One arginine stood out at this site on the target, a PilZ domain-containing protein from Microbacteriaceae. It sat on a strand, and in the starting model three polar side chains from two helices of a 94-residue minibinder converged on it. Every structure and binding effect described here was predicted by computer, and none was measured at the bench.

Target sequence: MTTTRPDEIRPDKATPTEPLAYPVPFLFDRSAPPRYRLRNASLETLTGIRFSLLGAGSMPVQAPITLGPGETAEIRIHGNDLARSTVLVVRWHRDNGDEYLWRASF

Starting binder: SKEEEELEKERKELEKLLEELAKEIDPEAYKKVIDRVEEVIKKLVERAGGKVTDEVWKLMEAQDFVVAKKANPGLSDEEIRKLVKNGDYASRIR

Modelled complex:
Amino acid sequence: MTTTRPDEIRPDKATPTEPLAYPVPFLFDRSAPPRYRLRNASLETLTGIRFSLLGAGSMPVQAPITLGPGETAEIRIHGNDLARSTVLVVRWHRDNGDEYLWRASF
Amino acid sequence: SKEEEELEKERKELEKLLEELAKEIDPEAYKKVIDRVEEVIKKLVERAGGKVTDEVWKLMEAQDFVVAKKANPGLSDEEIRKLVKNGDYASRIR
């Protein structure tokens, strides 16, 4: 009887139980441009949270941040027609060190 | 131009690789494809004058489809496309 355990050195196949993906932990509030808010709606602390833009908008460079459960970051993003021209790319780490990416639309 | 042709070739190749990954799970291939997708998207947007074009959206959605399908193996492709359209899943990249 053989089983694959997490402490063995071997490549894992992606499975339904492996955290290759999980539900986006953020709520993105677009109601008051140019001020946008990102709230950590999960029960865990998220670290190394950093933002970049893909497309036409502009945003100040920020150091990575940490958000505990329920905490909110405010981001100032300027641009014409962001919903059609721009994607906010959010990257962060979970407490096990894995890095995740979410492409948020406006 | 030659650079534009090479970028289009890579975009199409990545779409094909993502389609294959959606059918057959290979975590090591997925990690390498993700890095390439990020680089190609940056270049496509830069060459389009900062625009997120339909081709870029298609590539982003193809990547998101792979992730959502692996997380939800019991859902139909149509159901997975609805999840992708809604932006519901975060992708592990490292």
């Amino acid at each position: 009887m053989t089983t694959t355990r997490p402490d063995e050195i071997r490549p894992d196949k992606a499975t339904p139980t492996e955290p290759l993906a999980y539900p986006v932990p953020f709520l993105f509030d677009r109601s008051a441009p140019p001020r946008y808010r990102l709230r950590n709606a999960s029960l865990e602390t998220l670290t190394g949270i950093r933002f970049s833009l893909l497309g036409a908008g502009s945003m100040p460079v920020q150091a990575p941040i940490t958000l505990g459960p329920g905490e909110t970051a405010e981001i100032r993003i300027h641009g014409n027609d962001l919903a059609r021209s721009t994607v906010l790319v959010v990257r962060w780490h979970r407490d096990n060190g894995d890095e995740y990416l979410w492409r948020a639309s406006f | 131009s030659k650079e534009e042709e090479e970028l289009e070739k890579e975009r199409k190749e990545l779409e094909k690789l993502l389609e294959e990954l959606a059918k057959e799970i290979d975590p090591e291939a997925y990690k390498k494809v993700i890095d390439r997708v990020e680089e190609v998207i940056k270049k496509l947007v830069e060459r389009a004058g900062g625009k997120v074009t339909d081709e870029v959206w298609k590539l982003m959605e193809a990547q998101d489809f792979v992730v959502a399908k692996k997380a939800n193996p019991g859902l139909s492709d149509e159901e997975i496309r609805k999840l992708v359209k809604n932006g519901d899943y975060a992708s592990r990249i490292r």

The arginine was target R103. While the binder's second and third helices approached it, the binder's C-terminal strand lay between two stretches of target backbone, around Y22 and L101. Each variant was made from the baseline, meaning the best design up to that point.

## Variant 1: V67A

Binder V67, in the third helix, rested against target A21. Trimmed to alanine, it gave a variant that scored above the starting design and became the baseline. A67 touched target L20 instead. The smaller side chain may have let the helix settle more comfortably against that stretch of the target.

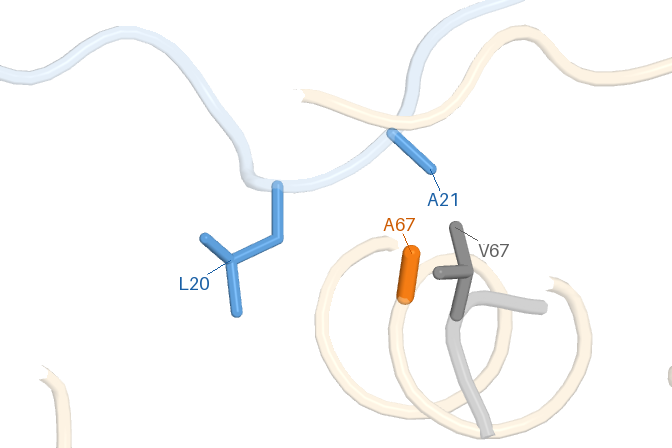
V67A beside target L20 and A21, with the old side chain in gray, the new one in orange and the target's residues in blue. Throughout, dashed lines are the polar contacts of just the one model drawn; the text goes by what most predictions agree on, which may be fewer bonds.

## Variant 2: E38T

In the baseline, E38 of the binder's second helix formed a salt bridge with target R91. With threonine there, the design was predicted to bind more tightly, and the edit was kept. T38 hydrogen-bonded to target R103. Other contacts shifted too: binder M60 reached target V87, for example, while binder D64 lost its salt bridge to R103. A short, neutral side chain perhaps fitted better beside that arginine, even at the cost of charge pairs.

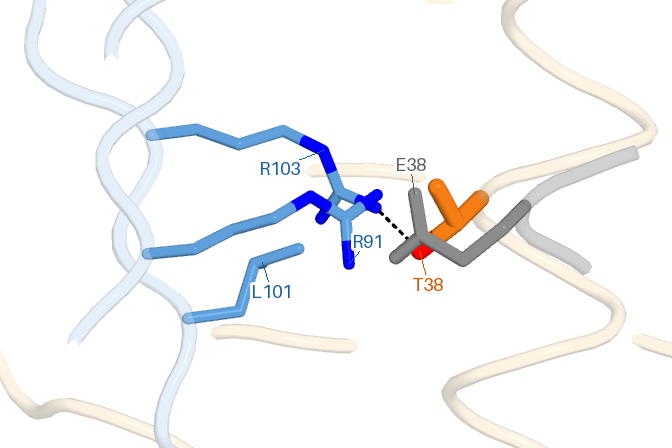
E38T with target R91, L101 and R103.

## Variant 3: M60D

Binder M60 lay in the third helix against target V87 and R103. The aspartate variant scored far below the baseline and was dropped. No reliable bound arrangement emerged. An acid near an arginine can look attractive, but this edit probably removed a useful nonpolar surface and put a charge next to a valine.

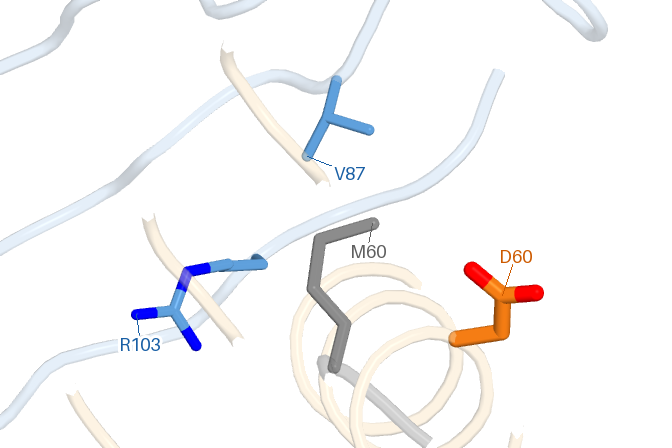
M60D, laid onto the earlier design's pose, with target V87 and R103.

## Variant 4: A90E

On the binder's strand, A90 shared a backbone hydrogen bond with target Y22 and nestled among target Y22, W92 and Y100. Glutamate here was far inferior by the score, so alanine stayed. The binder could not be placed with confidence, plausibly because this aromatic cluster had no room for a longer, charged side chain.

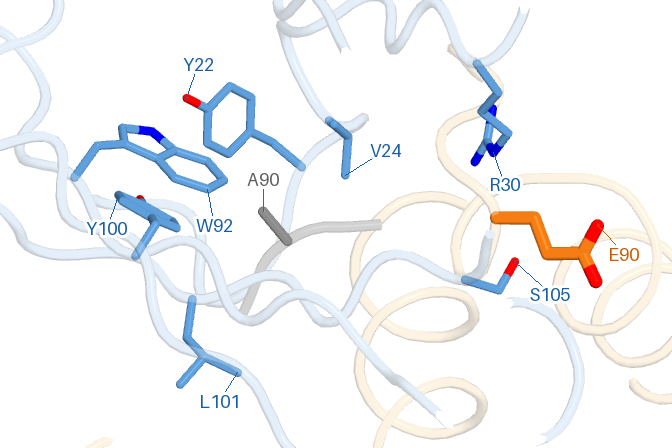
A90E among target residues including Y22, V24, W92 and Y100.

## Variant 5: I93L

Further along the strand, binder I93 paired its backbone with target E99 and pressed against E99, Y100 and L101. Changing it to its isomer leucine gave a design predicted to bind far more weakly, and the baseline stood. L93 kept the backbone bond but no longer touched Y100, and binder D88 lost a hydrogen bond to target W102. Isoleucine branches next to the backbone, a shape that suits strands and may have mattered more here than hydrophobicity alone.

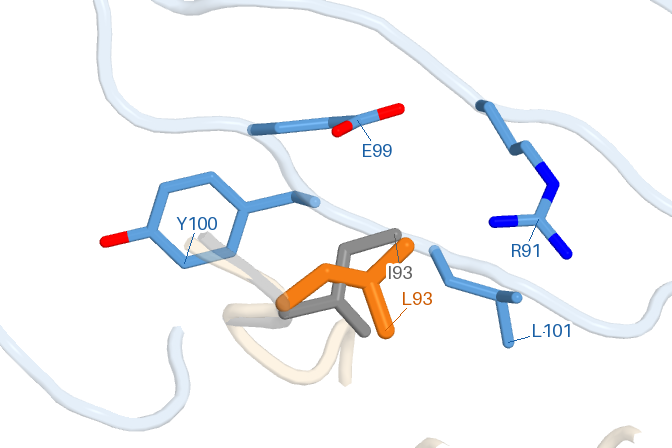
I93L with target R91, E99, Y100 and L101.

## Variant 6: A90W

This edit put tryptophan in place of binder A90, the strand residue surrounded by target Y22, W92 and Y100. It scored far below the baseline and was discarded. The model offered no trustworthy pose. With both a charged and an aromatic replacement faring badly, limited space was the simplest inference.

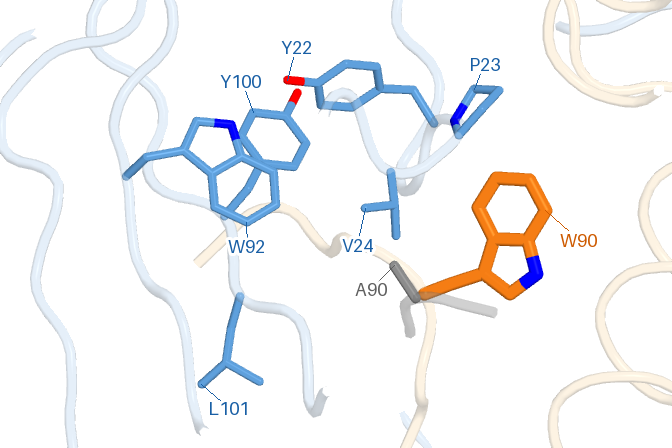
A90W with target residues including Y22, P23, W92 and Y100.

## Variant 7: Y30F

Binder Y30, in the second helix, leaned on target L20. Phenylalanine kept its ring and removed only the hydroxyl. By the score, the variant was far inferior, and tyrosine remained. The complex was too uncertain to interpret, and the earlier contacts did not explain the drop, since they showed no hydrogen bond from that hydroxyl to the target.

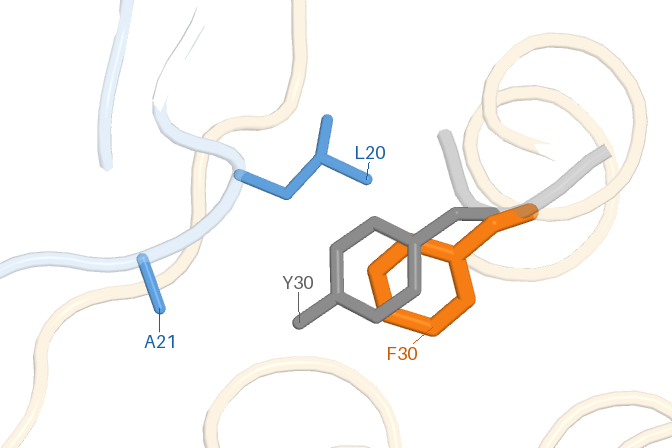
Y30F near target L20 and A21.

## Variant 8: S91A

S91, in the middle of the binder's strand, made a backbone hydrogen bond with target L101. With alanine in its place, the binder was predicted to bind far more weakly, so the edit was left behind. No dependable placement was found. Alanine can make the same backbone bond, which suggested that the serine hydroxyl had some role these contacts did not reveal.

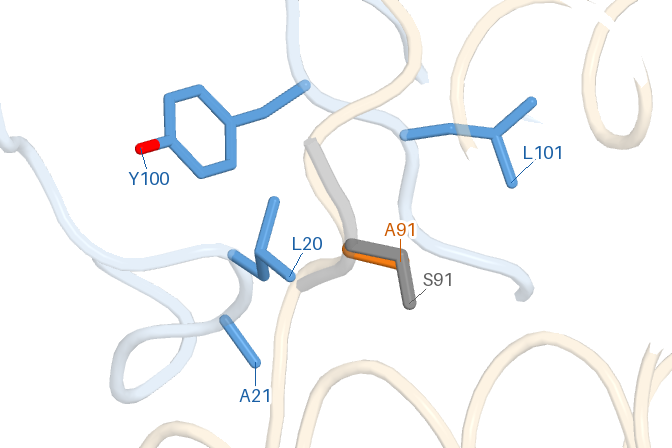
S91A with target L20, A21, Y100 and L101.

## Variant 9: Q63E

From the third helix, binder Q63 hydrogen-bonded to target R103. Glutamate, of nearly the same shape but negatively charged, scored above the baseline and joined V67A + E38T in the new one. The hydrogen bond became a salt bridge. R103 also gained a backbone hydrogen bond from binder I34 and contact with binder I41, while binder V52 reached target S85. A complementary charge at the same reach probably steadied the arginine between the helices.

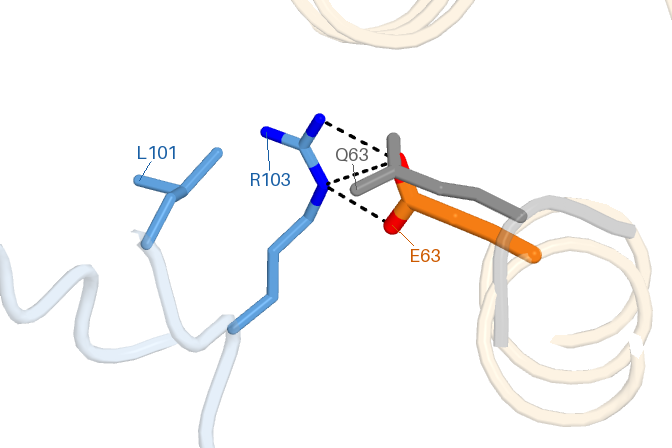
Q63E beside target L101 and R103.

## Variant 10: V52H

Binder V52 sat in the loop between the second and third helices, against target S85, T86 and V87. Histidine there was inferior by the score and was not adopted. H52 retained all three neighbors and added a hydrogen bond to the backbone of target L54, and binder K42 and V45 gained contacts nearby. These additions did not account for the result, though partly burying a polar ring may have cost more than they returned.

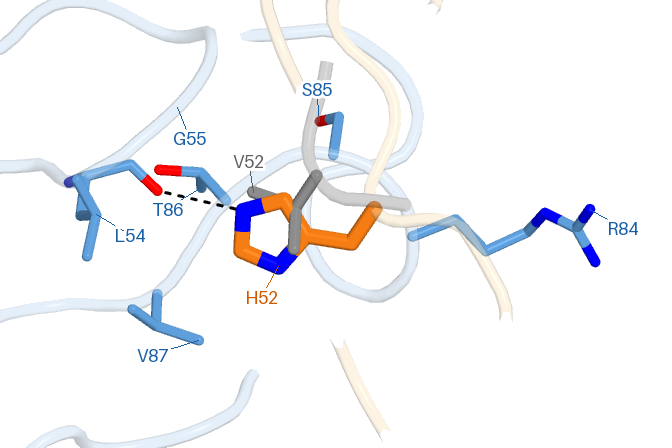
V52H with target L54, G55 and R84 through V87.

## Variant 11: R94I

The binder's terminal residue, R94, lay against target E99 and shared a backbone hydrogen bond with it. The isoleucine variant scored far below the baseline, which kept its arginine. I94 only grazed E99, the backbone bond was gone, and binder I34 lost its bond to target R103. A long, positive side chain near that glutamate may have helped hold down the strand's end, although no salt bridge had been modelled.

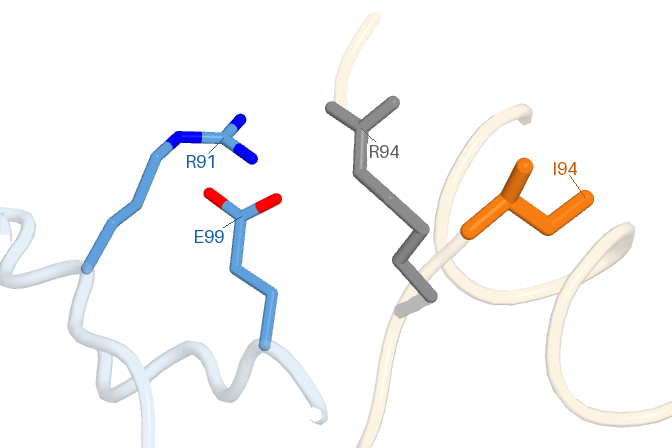
R94I with target R91 and E99.

## Variant 12: S91T

Binder S91, whose backbone paired with target L101, became threonine, keeping a hydroxyl and adding a methyl group. The design was predicted to bind more weakly and was set aside, though the drop was smaller than with alanine. The backbone bond survived, and binder A90 picked up contact with target V24. The hydroxyl perhaps preserved part of serine's contribution, while the added branch fitted less well.

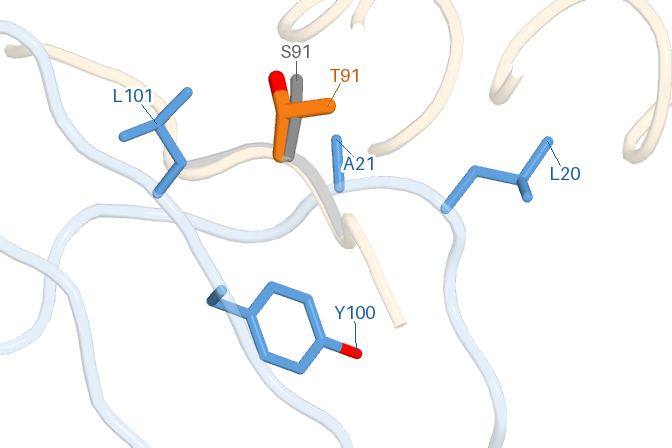
S91T beside target L20, A21, Y100 and L101.

## Variant 13: S91F

The same binder serine, opposite target L101, was replaced by phenylalanine. This variant was far inferior by the score, and the baseline held. F91 kept the backbone bond and touched target A21. Some contacts appeared elsewhere, including a salt bridge from binder D64 to target R103, but binder I34 and T38 lost their bonds to that arginine, and binder Y30 left target L20. The ring's bulk may have shifted the whole binder. Together, the three replacements pointed to a need for both small size and a hydroxyl.

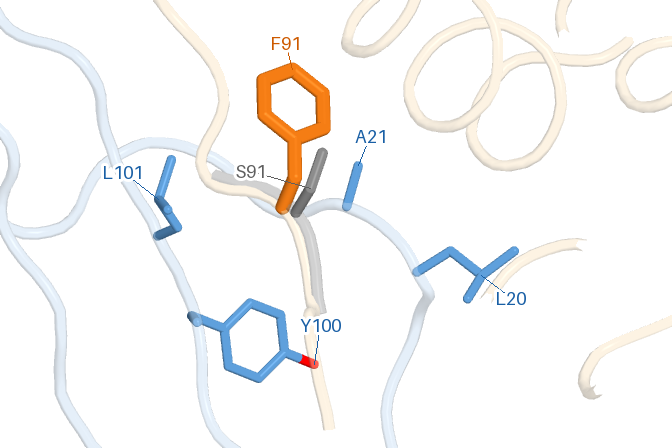
S91F among target L20, A21, Y100 and L101.

## Variant 14: V45I

Binder V45, in the second helix, just brushed target G55. Isoleucine, one carbon larger, scored about level with the baseline, so valine was retained. I45 made fuller contact with target L54 and G55. Among other shifts, binder V52 gained a backbone bond with target R84, while binder G50 lost its own with target A56. The gains and the loss may have cancelled out.

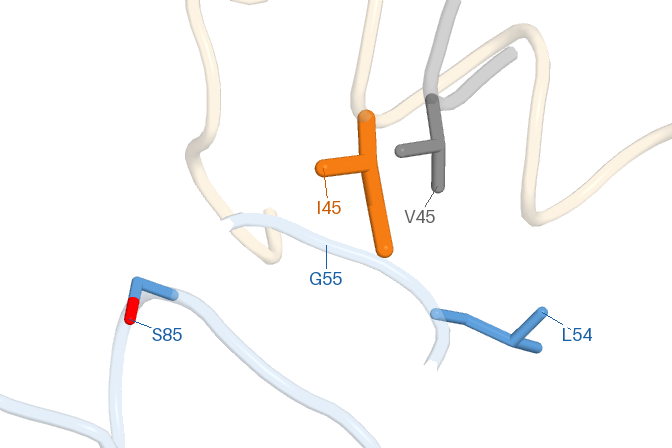
V45I with target L54, G55 and S85.

## Variant 15: G50Y

G50, in the binder's loop after the second helix, was joined to target A56 by a backbone hydrogen bond. With tyrosine there, the design was predicted to bind far more weakly and was rejected. Y50 maintained that bond and rested on target G55, but binder I34 lost its bond to target R103. Glycine allows backbone angles that other residues resist, so strain in the loop was a plausible cause.

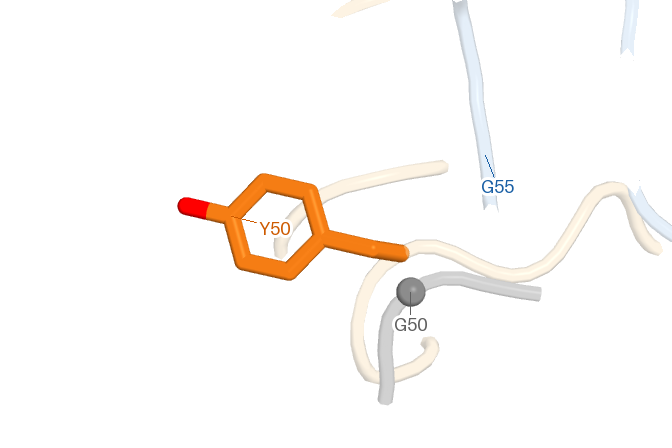
G50Y next to target G55.

## Variant 16: Y30F

Binder Y30, still against target L20, was again changed to phenylalanine, now in a baseline carrying Q63E. The score was essentially unchanged, and the edit was not taken up. F30 kept the contact with L20, and binder V37 came against target R103. The ring thus seemed sufficient for the local packing. Q63E might have made the interface more tolerant, or the earlier drop might have reflected uncertainty in the prediction.

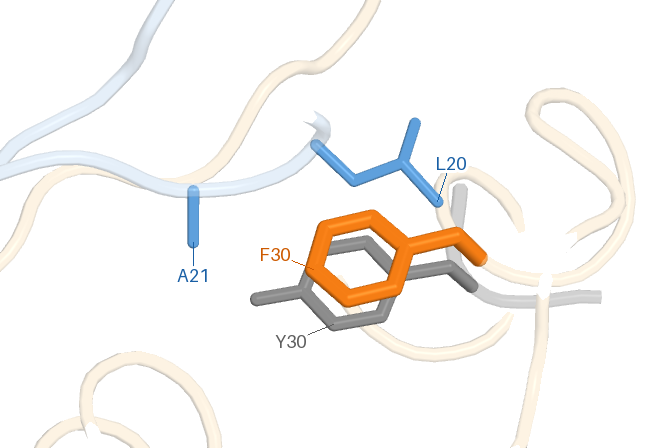
Y30F alongside target L20 and A21.

## What the predictions favored

The best design was variant 9, carrying V67A + E38T + Q63E. It scored far above the start, and its interface was modelled with confidence.

Final binder: SKEEEELEKERKELEKLLEELAKEIDPEAYKKVIDRVTEVIKKLVERAGGKVTDEVWKLMEAEDFVAAKKANPGLSDEEIRKLVKNGDYASRIR

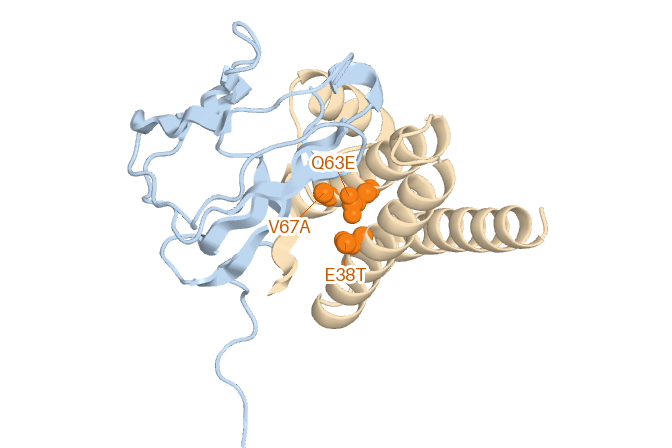
The whole final complex, with the target in pale blue, the binder in pale orange and the side chains of V67A + E38T + Q63E as orange spheres.

Around target R103, the predictions favored a glutamate at binder position 63 and a short hydrogen-bonding threonine at 38, with nonpolar binder I41 and M60 alongside. Near target L20 and A21, they preferred alanine to valine at binder position 67. An aromatic ring at 30 covered L20, with tyrosine the safer choice across both backgrounds. In the binder's loop, they favored glycine at 50 and a compact valine at 52.

The binder's strand carried the other main part of the interface and tolerated none of the edits tried. There the predictions favored a tiny alanine at 90 against target Y22, W92 and Y100, a small polar serine at 91, a branched isoleucine at 93, and arginine at 94 beside target E99. They argued against added bulk at binder positions 50, 90 and 91, against aspartate at 60, and against assuming that extra contacts meant tighter predicted binding.